The starting design was an 84-residue minibinder whose two helices lay against the helical flagellar protein FliT from Gammaproteobacteria. All structures and binding effects described here were computed, and only experiments could confirm them.

The target: MNELNAYDDALTNNIATLQRLLMSHQYEEALACMDERLAIIAALTEFSRQKKMVSTDIATLVREQLAREQELRGQVDTFKNEIAMQLVALGRANKAKSTYHGNR

The starting binder: MSKKLTKKEKEEKKKEEKEEKKIKKLKKKLKKLKEREKEFEELYEEMMKAAEDDEDEEVFVQLIYMAFYTNIFKEYKKIKKALQ

The binder's second helix supplied most of the interface. Its Phe60, Leu63 and Met66 lay along target Ile41, Leu44, Thr45 and Val62, while its Phe73 met a nonpolar patch of target Leu22, Met34, Val76 and Phe79. From the first helix, binder Ile23, Leu26 and Leu30 covered the target between Ile83 and Gly91. Salt bridges accompanied this packing, among them binder Glu37 to target Lys80 and binder Lys74 to target Asp35.

## Design 1: I23T, Y44R, K80L

Together, I23T, Y44R and K80L brought a large predicted impairment. Binder Thr23 lost target Gly91, and binder Leu80 gave up target Tyr27 and a hydrogen bond to Gln86. The new Arg44 also put a positive charge beside target Arg73. Lost packing and repulsion could both have contributed.

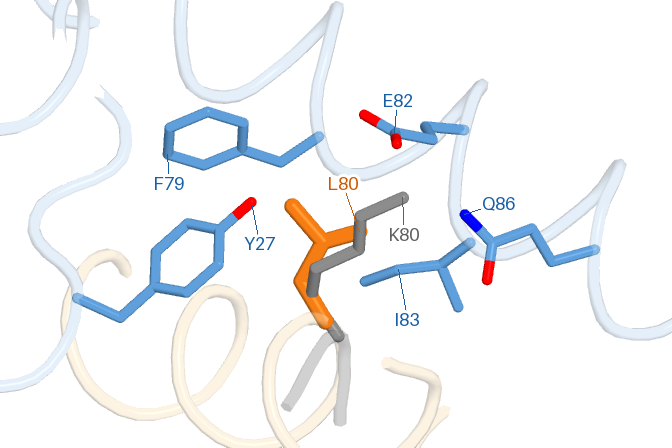
K80L near target Tyr27, Phe79 and Gln86, with the old side chain gray, the new one orange and target residues blue. Only one of the repeated predictions is pictured each time, with dashes for its possible hydrogen bonds; the description keeps to bonds found in a majority of the models.

## Design 2: E16V, Y44F, Y69F

E16V, Y44F and Y69F left a binder predicted to be stronger, and it became the running best. Binder Val16 traded glutamate's hydrogen bond to target His101 for a backbone hydrogen bond to Asn94, resting against Asn94, Lys97 and Ser98. Binder Phe69 added contact with target Arg73, while Phe44 still only grazed target Leu66. No replacement could be credited alone.

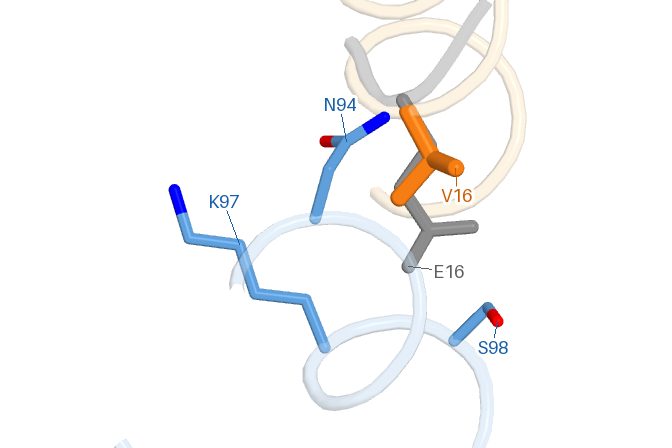
E16V beside target Asn94, Lys97 and Ser98, with the old binder laid onto the new pose.

## Design 3: E20N, Q84I

With E20N and Q84I, predicted affinity stayed about level, and neither was kept. Binder Asn20 made a hydrogen bond to target Asn94, but binder Val16 lost its own and Glu19 lost its contact there, suggesting an even trade. The binder's terminal Ile84 found no steady partner.

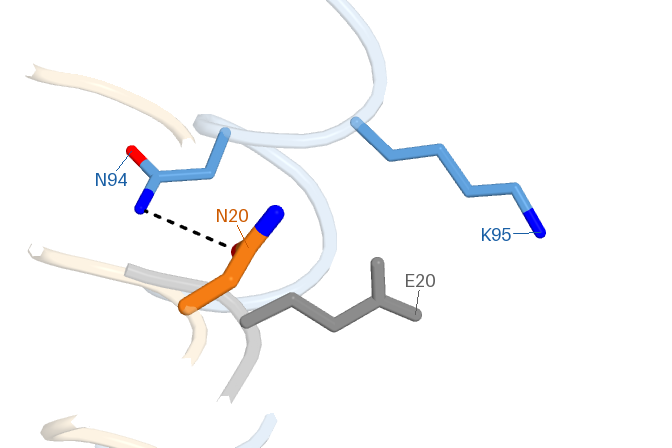
E20N beside target Asn94 and Lys95.

## Design 4: I23F, I79T

I23F and I79T were a probable impairment in the prediction and were dropped. Binder Phe23 reached farther, to target Leu87, but binder Val16 and Glu19 lost hold of target Asn94. Perhaps the bulky ring shifted that stretch of helix. Binder Thr79, like the isoleucine, merely brushed target Ile83.

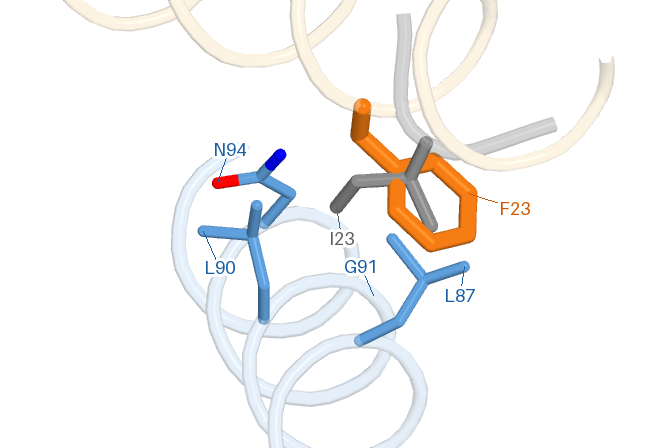
I23F among target Leu87, Leu90, Gly91 and Asn94.

## Design 5: E19F, Q62K

E19F and Q62K left the modelled binder about equally good, so the running best stood. Binder Phe19 added target Leu90, and binder Lys62 lay against target Val62 and Leu66 as glutamine had, presumably using its similar carbon stem. Elsewhere, binder Glu41 lost its salt bridge to target Arg73.

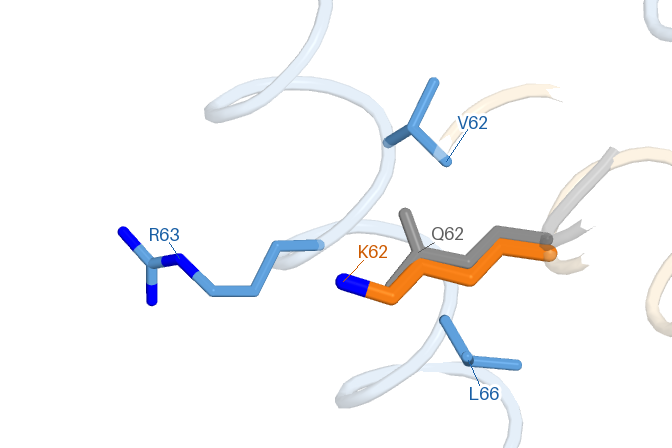
Q62K beside target Val62, Arg63 and Leu66.

## Design 6: V16N, T70Y, K80E

The combination of V16N, T70Y and K80E gave roughly unchanged predicted affinity and was set aside. Binder Tyr70 reached target Leu18 and hydrogen-bonded to Arg37 and Glu69. However, binder Asn16 hardly engaged the target, and binder Glu80 lost target Tyr27 and Gln86. Gains and losses may have cancelled.

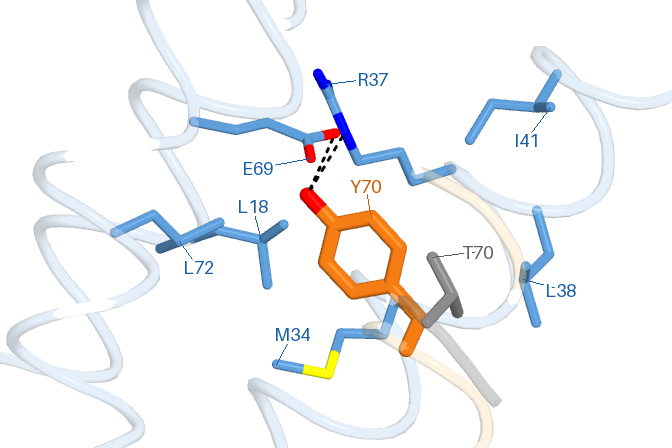
T70Y among target Leu18, Met34, Arg37, Leu38 and Glu69.

## Design 7: K4V, L30P, L83Y

For K4V, L30P and L83Y, the prediction was a severe impairment. The binder could not be placed reliably, so its new contacts were unknown. Its Leu30 had touched target Ile83 and Ala84, and its Leu83 target Ile83, Gln86 and Leu87. Proline may have disrupted the first helix, and tyrosine may have been too bulky.

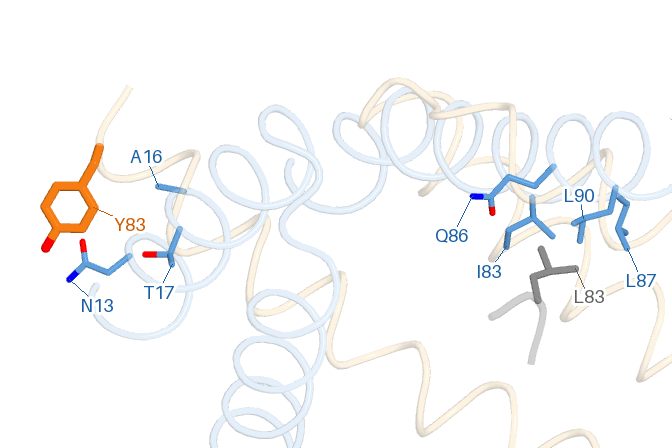
L83Y near target Ile83, Gln86 and Leu87, with the variant laid onto the earlier design's pose.

## Design 8: E9Y, E55M, L83Y

E9Y, E55M and L83Y left a binder expected to be far weaker, again without a trustworthy placement. Binder Glu9 had lacked a steady partner, and Glu55 had rested on target Ala59. Because L83Y recurred without proline, suspicion of the tyrosine grew, although it was never tested alone.

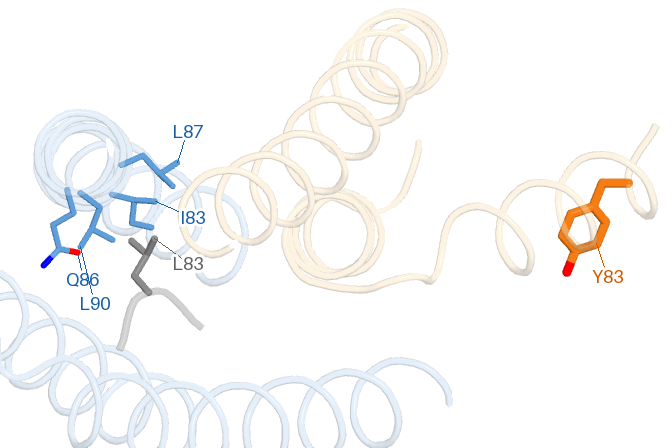
L83Y near target Ile83, Gln86, Leu87 and Leu90, with this variant superimposed on the earlier pose.

## Design 9: V16A, F60W, F73M

V16A, F60W and F73M came out near parity in predicted affinity and were not retained. Binder Ala16 kept the backbone hydrogen bond to target Asn94, and Trp60 kept target Thr45, Ser48 and Arg49. Binder Met73 exchanged target Leu22 for Leu18 and Val76, suggesting that this patch did not require a ring.

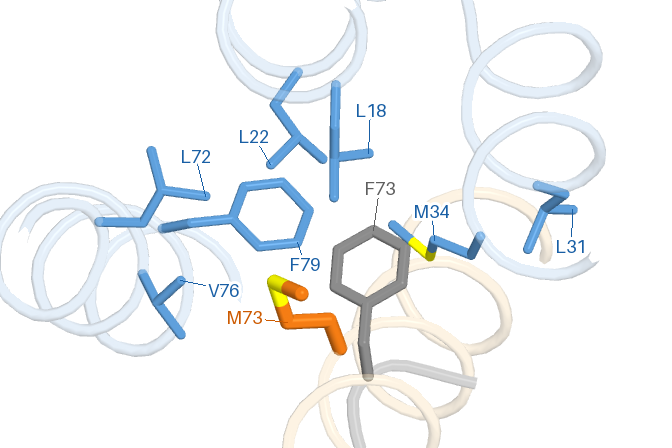
F73M among target Leu18, Leu22, Met34 and Val76.

## Design 10: F69N, Y76I

F69N and Y76I were computed to be a probable improvement, and both entered the running best. Yet binder Asn69 only skimmed target Glu69 and Arg73, and binder Ile76 kept target Lys80 while losing Phe79 and Ile83. Elsewhere, binder Lys34 gained target Lys80, and binder Phe73 gained target Leu72. Shedding large rings perhaps let the helices settle, but the contacts offered no clear explanation.

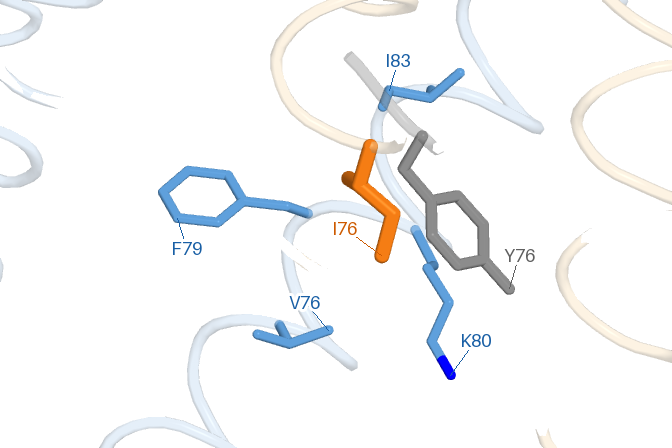
Y76I beside target Val76, Phe79, Lys80 and Ile83.

## Design 11: L26F, K27M, K74E

L26F, K27M and K74E made the binder much weaker in the prediction. Binder Phe26 and Met27 both stayed on target Leu87. Binder Glu74, however, lost target Leu31 and turned the salt bridge with target Asp35 into a meeting of negative charges. That reversal was the likeliest cause, though it was not isolated.

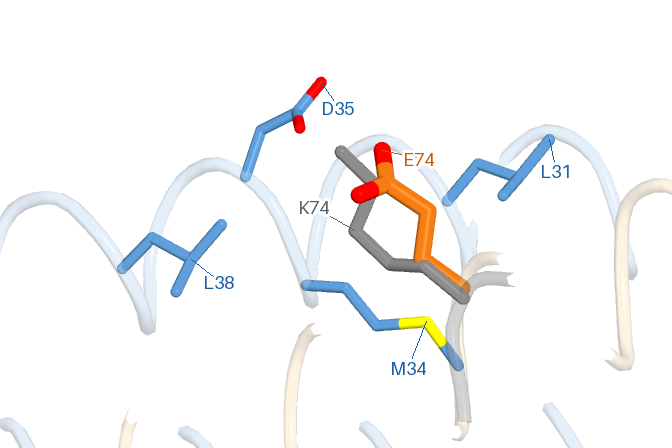
K74E beside target Leu31, Met34 and Asp35.

## Design 12: K34L, Y65H

K34L with Y65H produced a loss of predicted affinity. Binder Leu34 still touched target Lys80, but the smaller His65 scarcely reached target Leu66, which tyrosine had covered. That lost packing may have mattered. Binder Lys80 also swapped its hydrogen bond to target Gln86 for a salt bridge with target Glu82.

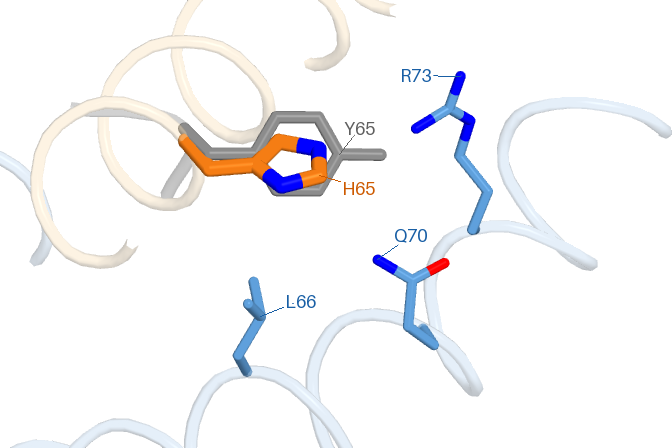
Y65H beside target Leu66, Gln70 and Arg73.

## Design 13: F40L, K77I, I79V

F40L, K77I and I79V gave a predicted improvement and were carried into the running best. Binder Ile77 kept lysine's contacts with target Leu22, Tyr27, Met34 and Phe79 and added Leu31. Such greasy surroundings plausibly suited an uncharged side chain better, although the replacements came together. Binder Val79 stayed on target Ile83, and binder Leu40 remained off the interface.

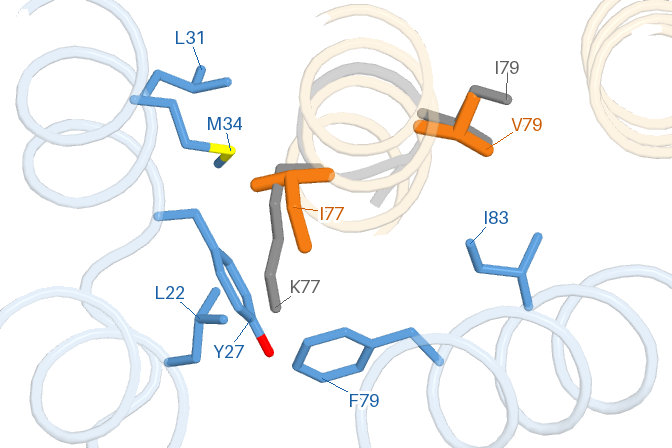
K77I and I79V with target Leu22, Tyr27, Leu31, Met34, Phe79 and Ile83.

## Design 14: D56E, V79I

D56E and V79I left a binder predicted to be about as good, and neither was adopted. Binder Glu56 still touched target Val54 but lost the hydrogen bond to its backbone, while binder Glu55 gained one to target Thr56. Restoring binder Ile79 preserved contact with target Ile83, hinting that valine had not driven the previous gain.

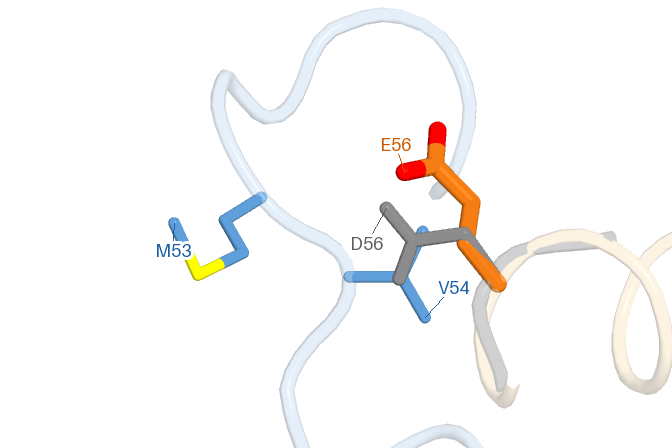
D56E beside target Met53 and Val54.

## Design 15: D56M, T70I, I77L

With D56M, T70I and I77L, computed affinity roughly matched the running best, which stayed. Binder Met56 left target Val54 for Ser48 and Ser55, and binder Ile70 added target Arg37 and Glu69. Binder Leu77 covered much the same patch as isoleucine, suggesting that nonpolar character mattered more there than branching.

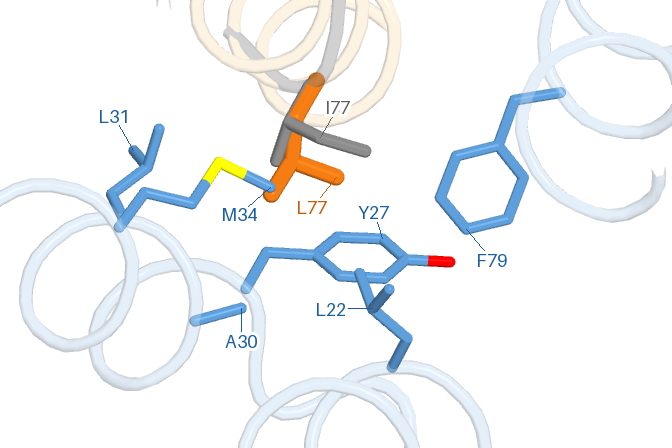
I77L among target Leu22, Tyr27, Ala30, Leu31 and Phe79.

## Design 16: T70I, F73A, Q84N

T70I, F73A and Q84N were a probable wash for predicted binding and were not kept. Binder Ala73 surrendered most of the ring's packing, and Asn84 loosened from target Tyr27. Binder Ile70 again added target Arg37 and Glu69. Either it compensated, or the ring mattered less than its contacts implied.

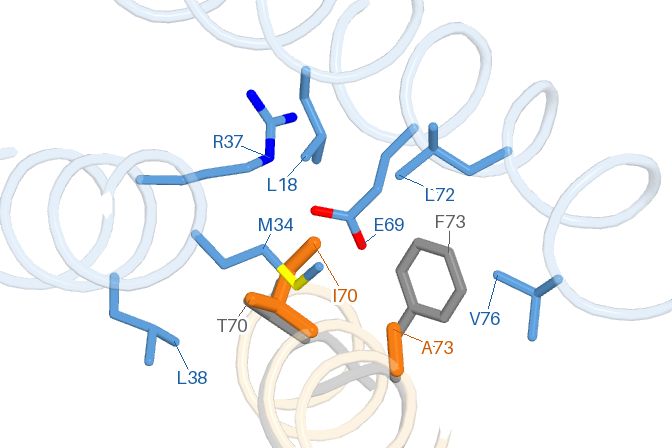
T70I and F73A with target Met34, Arg37, Leu38, Glu69 and Val76.

## What the target favored

The overall best was design 13, predicted to bind far better than the start, with a confidently modelled interface. It carried E16V, F40L, Y44F, Y69N (by way of phenylalanine), Y76I, K77I and I79V.

Its sequence: MSKKLTKKEKEEKKKVEKEEKKIKKLKKKLKKLKEREKELEELFEEMMKAAEDDEDEEVFVQLIYMAFNTNIFKEIIKVKKALQ

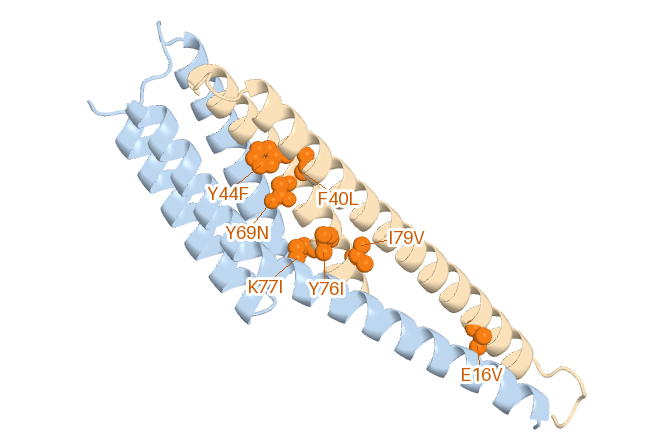
The whole final complex, with the target pale blue, the binder pale orange and side chains that differ from the start as orange spheres.

The predictions favored a largely nonpolar face on the binder's second helix. Phe60, Leu63, Tyr65, Met66 and Phe73 carried much of the contact, although Leu63 and Met66 were never varied. Isoleucine or leucine at binder position 77 suited the patch around target Leu22, Tyr27 and Phe79. Binder Ile23, Leu26, Leu30 and Leu83 supplied aliphatic packing along target Ile83 to Leu90. Complementary charges accompanied these faces, with binder Lys74 facing target Asp35, and binder Glu37 and Glu41 facing target Lys80 and Arg73.

The predictions also favored smaller side chains at binder positions 69 and 76 as a pair, and tolerated variety at 16, 70 and 73, so more contact was not reliably better. Since replacements always came in groups, the cautions remained inferences: the predictions favored avoiding like charges beside target Asp35 and Arg73, proline within the first helix, threonine or phenylalanine at binder position 23, histidine at 65 and tyrosine at 83.